# Recognizing a helical surface on a Desulfonauticus DUF4911 protein

A surface that mixes aromatic rings with charged groups asks two things of a partner: cover the rings closely, and give any polar atoms buried along the way something to bond with. The DUF4911 domain-containing protein from Desulfonauticus poses this problem on a largely helical site, addressed here by a 90-residue minibinder.

Target sequence: MFSCRIYLKIPRSEIAYLKFLIEGWDNLAYFTVIDKYKAVVQLVCSKDYLQQVLFFLKKINSELNIDIIYVKEEI

Starting binder: GKSPAELLAGMSTRAHYAILVALGVRRRAYRELGDNITAETVAEFFKRHPPSRRALRRGMRRLQRLEKKVPGKAREEVRMMMELVRVMAN

Predicted complex (target, then binder):
Amino acid sequence: MFSCRIYLKIPRSEIAYLKFLIEGWDNLAYFTVIDKYKAVVQLVCSKDYLQQVLFFLKKINSELNIDIIYVKEEI
Amino acid sequence: GKSPAELLAGMSTRAHYAILVALGVRRRAYRELGDNITAETVAEFFKRHPPSRRALRRGMRRLQRLEKKVPGKAREEVRMMMELVRVMAN
Repeated sequence: MFSCRIYLKIPRSEIAYLKFLIEGWDNLAYFTVIDKYKAVVQLVCSKDYLQQVLFFLKKINSELNIDIIYVKEEI
Repeated sequence: GKSPAELLAGMSTRAHYAILVALGVRRRAYRELGDNITAETVAEFFKRHPPSRRALRRGMRRLQRLEKKVPGKAREEVRMMMELVRVMAN
């Protein structure tokens, strides 16, 4: 298994800031907007980085109101 | 008129990460600080590693772009980061 997908629901107004952080704190994850209107976004990271990505999200969550919907490890 | 340390103290945790991203120093910051990213540790980091003029200009451009995309209190915080960049450039 080479990748994990993390599905997040965030306030629509926070998409740009989160994207800036995730893409700029690089090698963690790729950022994709799944549903612009419902503000569902997807992060794709390697299995090796999954815990680091989750820790980062937890650390910044108080300012971003991030709701982790679903984490899928792909085989 | 605030010092870099004073400006950083008024910022959120996400802003401490964001300024390191904007200035292109996140890899060195992670190597030296690990997960200990706070106003105090970032201020000390910039004392040890003053950003180059090029990094400050690039960081300002990145923050200006972000400012246009975020609303409300997030925008105000991005403006604080821009002020930090201006202060460090002087």

All structures and changes in binding described here are computed predictions, unconfirmed by measurement.

The target displays the rings of Y17, F20, W25, F55 and F56 among charged residues such as E14, D26, K59 and E63. The binder meets them mainly through helix 2, supported by helices 3, 5 and 6. Each mutant is made from the running best, initially the starting binder, and compared with it. Edits always refer to binder residues.

## 1. R27K

R27, in helix 3, only grazes target D26 and N27. In the R27K variant, the predicted interaction with the target is preserved. Lysine rests against D26 and forms a salt bridge, but such a pair, probably exposed to water, may be worth little. The edit is not kept.

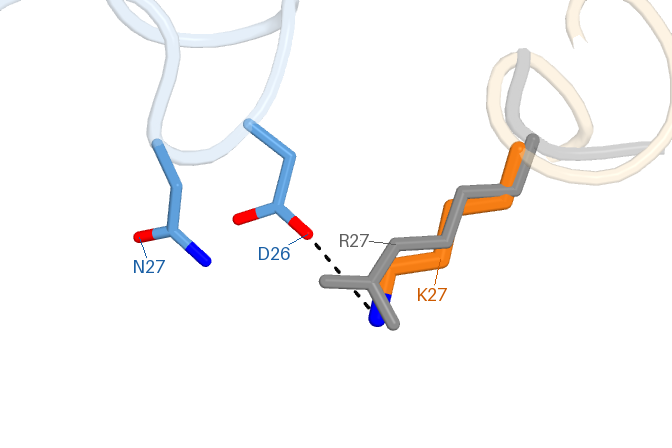
R27K beside target D26 and N27, with the old side chain gray, the new one orange and target residues blue, as in all close-ups. The close-ups each come from a single predicted structure, whose polar contacts are dashed; the text goes by what most predictions agree on, which may be fewer bonds.

## 2. Y17K

Binder Y17, in helix 2, lies against target W25, F56 and K59 and hydrogen-bonds to K59. The predicted call on Y17K is much worse. Lysine touches target I60 and pairs with E63, while binder R14 loses its contact with I60 and its bond to the E63 backbone. A new charge pair apparently cannot replace a broad ring among hydrophobic neighbors.

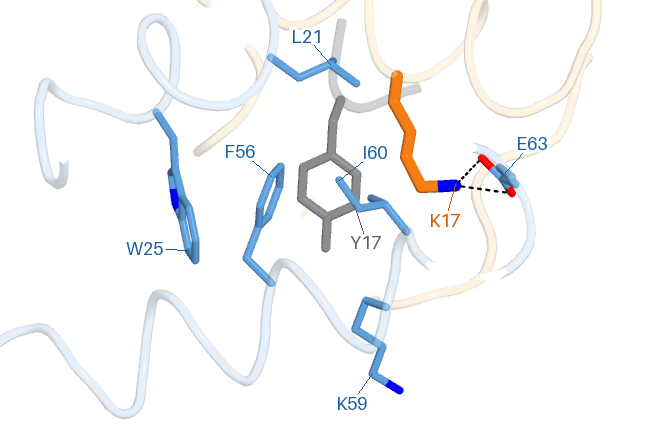
Y17K among target W25, F56, K59, I60 and E63.

## 3. A22V

A22, in helix 2, just reaches target F20. Edited by A22V, the binder is expected to bind less strongly. Valine does pack against F20, but binder R14 loses contacts with target E63, and binder Y17 its bond to K59. The extra bulk may shift the helix.

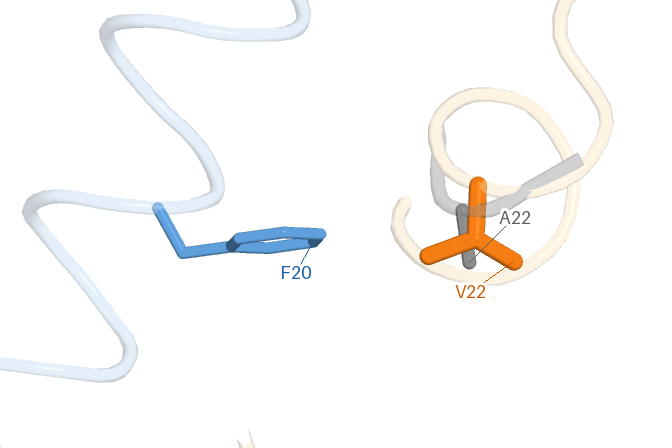
A22V next to target F20.

## 4. A18R+A22R+R27K

In helix 2, A18 sits against target Y17 and F20 and A22 brushes F20, while R27 skims target D26 and N27. Compared with the running best, A18R+A22R+R27K produces far looser predicted binding, with no reliable bound arrangement. Since R27K alone is neutral, suspicion falls on the long, charged arginines crowding the target's rings, though their effects cannot be separated.

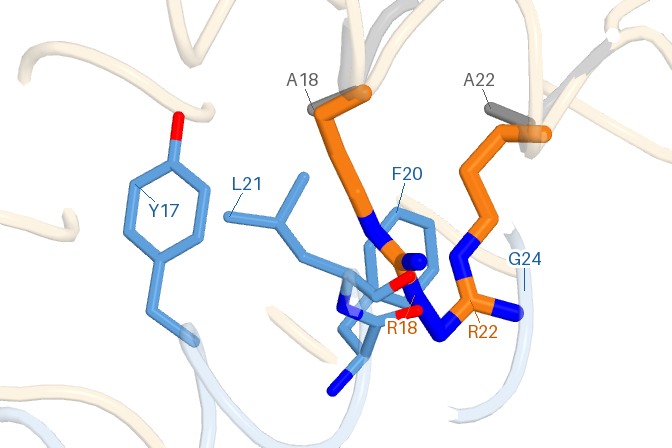
A18R and A22R, laid onto the earlier design's pose, near target Y17, F20, L21 and G24.

## 5. Y30Q

Y30, in helix 3, makes only glancing contact with target W25 and Q52. If the binder takes on Y30Q, its predicted engagement is enhanced. Glutamine packs against W25, perhaps because a flexible chain settles where the rigid ring could not. Some contacts elsewhere disappear, including binder T13 with target K59, so the explanation is incomplete. This mutant becomes the running best.

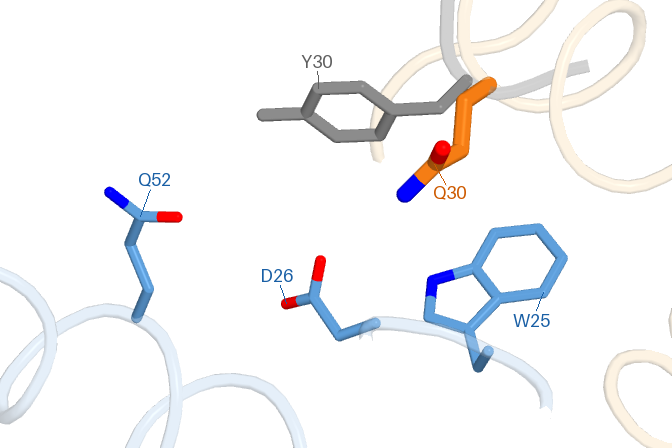
Y30Q near target W25, D26 and Q52.

## 6. A22Y

A22 still sits at the edge of target F20. Once A22Y is in the sequence, predicted affinity is lower. Tyrosine packs on F20 and hydrogen-bonds to the backbone of target L21, and binder T13 and R14 gain contacts. However, binder A18 and V21 both lose F20, suggesting that the ring displaces its neighbors. The edit is dropped.

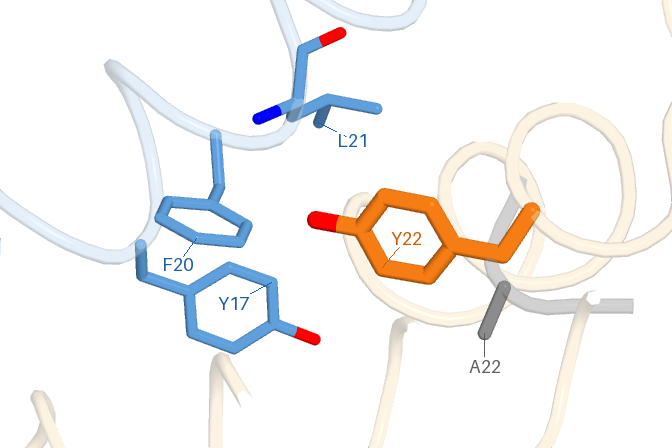
A22Y with target Y17, F20 and L21.

## 7. R26M

In the running best, R26 of helix 3 leans on target W25 and hydrogen-bonds to its backbone. In the R26M variant, the modelled interaction is strengthened. Methionine keeps the packing without the bond; elsewhere binder R62 gains target F20, while binder L20 and V21 lose W25. An uncharged, pliable chain plausibly covers tryptophan at less cost in shedding water. R26M joins Y30Q in the running best.

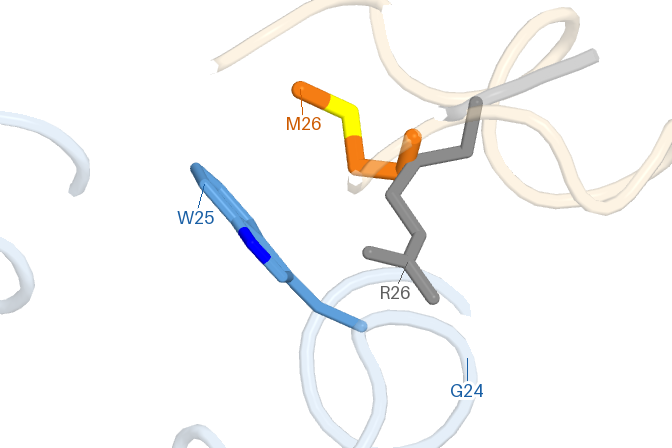
R26M against target G24 and W25.

## 8. L7I

L7, in helix 1, has no persistent contact with the target. For L7I, the computed call is no difference. Isoleucine makes no lasting contact either, as fits a conservative exchange away from the interface. Leucine stays.

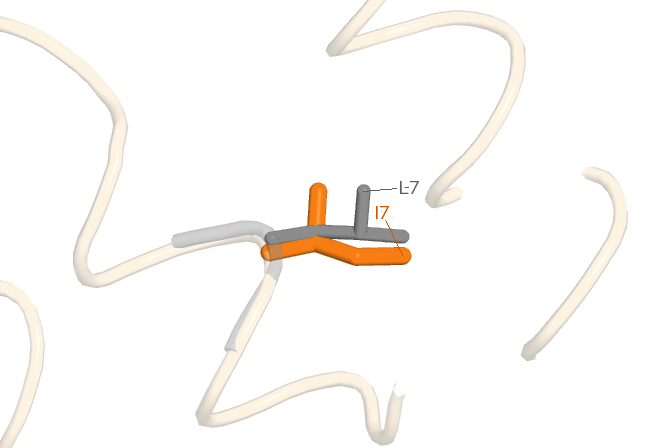
L7I, with no target residue close enough to be drawn.

## 9. R14I+Y17R+L66N

R14, in helix 2, forms a salt bridge with target E14, hydrogen-bonds to E63 and lies along target Y17, I60, E63 and L64. Binder Y17 contacts target W25, F56 and K59, and L66 in helix 5 covers target F20. Edited by R14I+Y17R+L66N, the binder is predicted to bind far less strongly, and no dependable pose emerges. The edits remove a charge, a ring and a hydrophobic cover together, so none can be singled out.

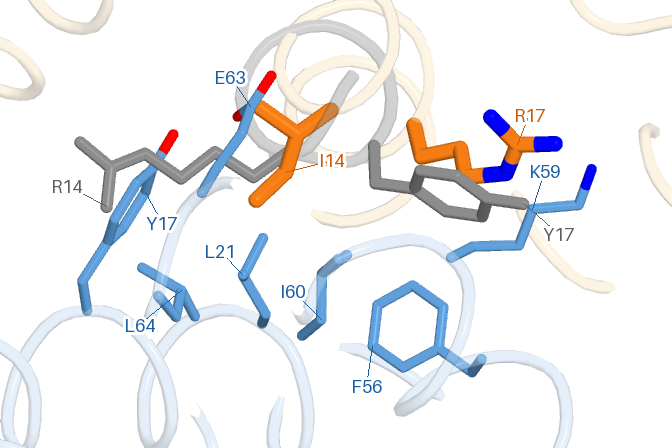
R14I and Y17R among target Y17, F56, K59, I60, E63 and L64.

## 10. V21S+M81Q+M82K

V21, in helix 2, rests on target F20 and G24. In helix 6, M81 brushes target Y17 and M82 makes no steady contact. Against the running best, V21S+M81Q+M82K produces tighter predicted binding.

Serine hydrogen-bonds to the backbone of target F20 and G24 while still touching F20, and glutamine bonds to target Y17; K82 stays clear of the target. Binder S12 also gains a bond to target E63, and R27 one to the W25 backbone. Satisfying polar atoms beside the rings may explain the gain, but no edit is tested alone. All three are carried forward.

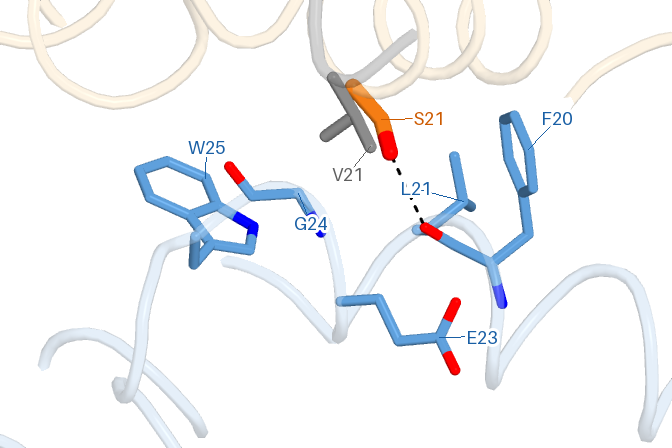
V21S beside target F20, E23, G24 and W25.

## 11. S21W

S21 touches target F20 and bonds to the backbone at F20 and G24. If the binder takes on S21W, its engagement is expected to be severely impaired. Tryptophan spreads over target F20, E23 and G24, but the backbone bonds vanish, and binder A22 loses F20 and M26 loses G24. The helices probably approach too closely here for so large a ring.

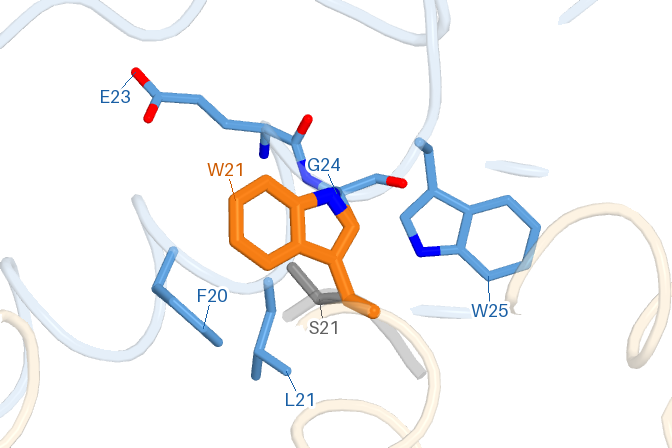
S21W beside target F20, E23, G24 and W25.

## 12. A18E+D35F+A74I

A18 and, in helix 6, A74 both touch target Y17, with A18 also meeting F20. Loop residue D35 rests on target F55 and bonds through its backbone to K59. Once A18E+D35F+A74I is in the sequence, predicted affinity is much lower, and the binder has no trustworthy placement. Crowding around target Y17, a buried carboxylate or the loss of an acid near K59 could each contribute.

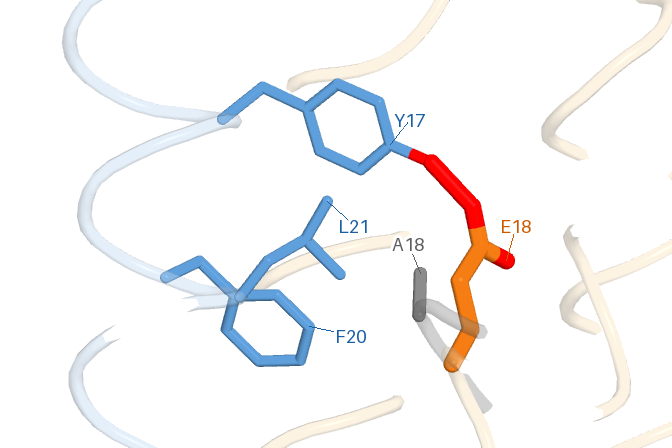
A18E facing target Y17, F20 and L21.

## 13. R62H

R62, in helix 5, lies across target F20 and forms a salt bridge with E23. In the R62H variant, the computed interaction is preserved. Histidine keeps the F20 contact without the salt bridge, suggesting that this charge pair is dispensable. The running best retains arginine.

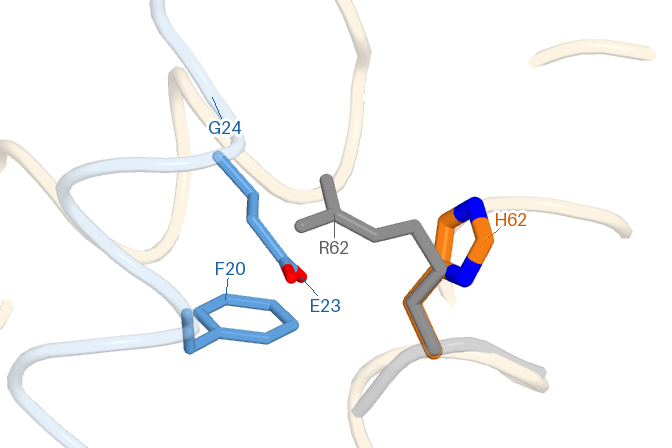
R62H near target F20, E23 and G24.

## 14. R62V

The same R62 spans target F20 and E23. The predicted call on R62V is worse. Valine also touches F20 and lacks the salt bridge, but now binder S21 loses its bond to target G24, A22 loses F20, and S12 loses its bond to E63. Given the histidine result, shape is a likelier cause than charge: a short, branched chain may cover F20 less well than a flat group.

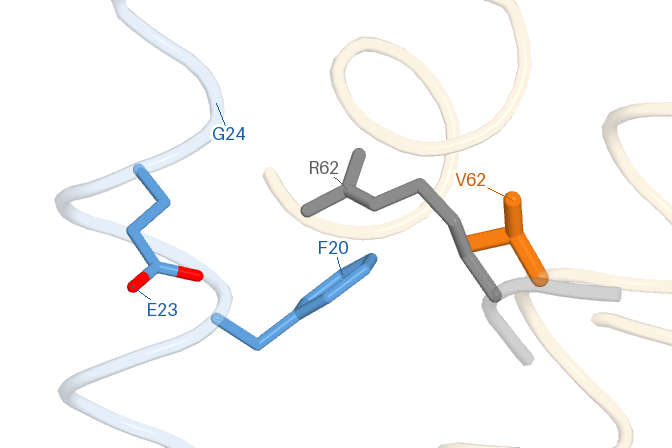
R62V near target F20, E23 and G24.

## 15. R14W+M26V+Q30S

R14 ties together target E14, Y17, E63 and L64. In helix 3, M26 lies on target G24 and W25, and Q30 on W25. Edited by R14W+M26V+Q30S, the binder is expected to bind much less strongly, with no convincing docked structure. Tryptophan cannot form arginine's salt bridge, and the shorter chains may leave W25 uncovered; their shares in the loss are unknown.

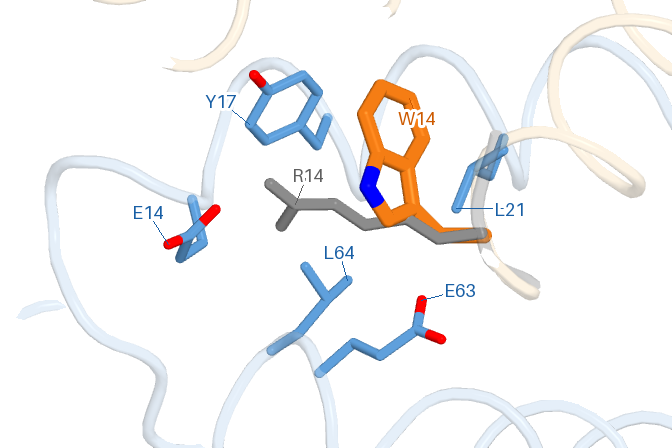
R14W among target E14, Y17, E63 and L64.

## 16. A22I

In the running best, A22 packs against target F20. Relative to that design, A22I produces far looser predicted binding. Isoleucine touches F20 too, but binder A18 and S21 lose that contact, and S21 loses its bond to the F20 backbone. As with valine and tyrosine, added bulk seems to unseat the rest of helix 2.

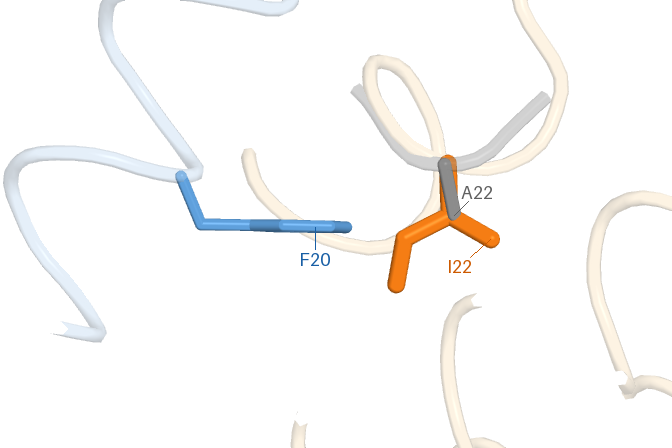
A22I next to target F20.

## 17. R14Q+Y17H+L66G

R14 engages target E14, Y17, E63 and L64, binder Y17 packs against target F56, K59 and I60, and L66 covers target A16 and F20. If the binder takes on R14Q+Y17H+L66G, its predicted engagement is greatly impaired, and its position on the target is uncertain. The lost charge, smaller ring and helix-loosening glycine are all plausible, unseparated causes.

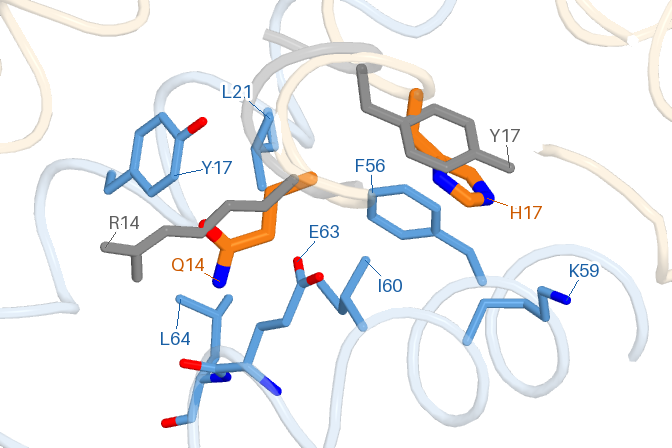
R14Q and Y17H among target Y17, F56, K59, I60, E63 and L64.

## What this target wants from a binder

The best design carries V21S+R26M+Y30Q+M81Q+M82K and is predicted to bind far better than the starting binder, with a confidently modelled interface.

Final binder: GKSPAELLAGMSTRAHYAILSALGVMRRAQRELGDNITAETVAEFFKRHPPSRRALRRGMRRLQRLEKKVPGKAREEVRMQKELVRVMAN

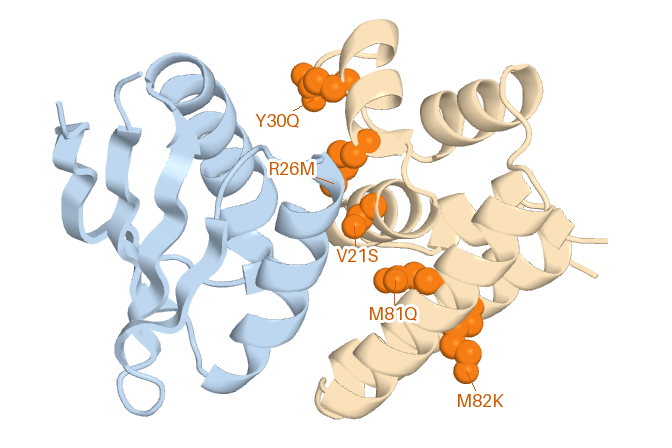
The final complex, with the target pale blue, the binder pale orange and side chains that differ from the start shown as orange spheres.

The predictions favor a binder whose helix 2 lies close to the target. They support tyrosine at binder position 17, against target F56, K59 and I60, and arginine at 14, linking target E14 and E63, although R14 is changed only in combination. Beside target F20 they favor small residues: alanine at 22, serine bonding to the backbone from 21 and, less certainly, alanine at 18.

Around target W25, the predictions prefer flexible, uncharged chains, methionine at binder position 26 and glutamine at 30. Over target F20, arginine or histidine serves at 62. Leucine at 66 and glutamine at 81, the latter bonding to target Y17, fit the best model but are not tested singly.

The predictions disfavor added bulk at binder positions 21 and 22, valine at 62, and trading the ring at 17 for a charge. A new salt bridge or packing contact is no assurance of better predicted binding, especially when it costs neighboring residues their fit.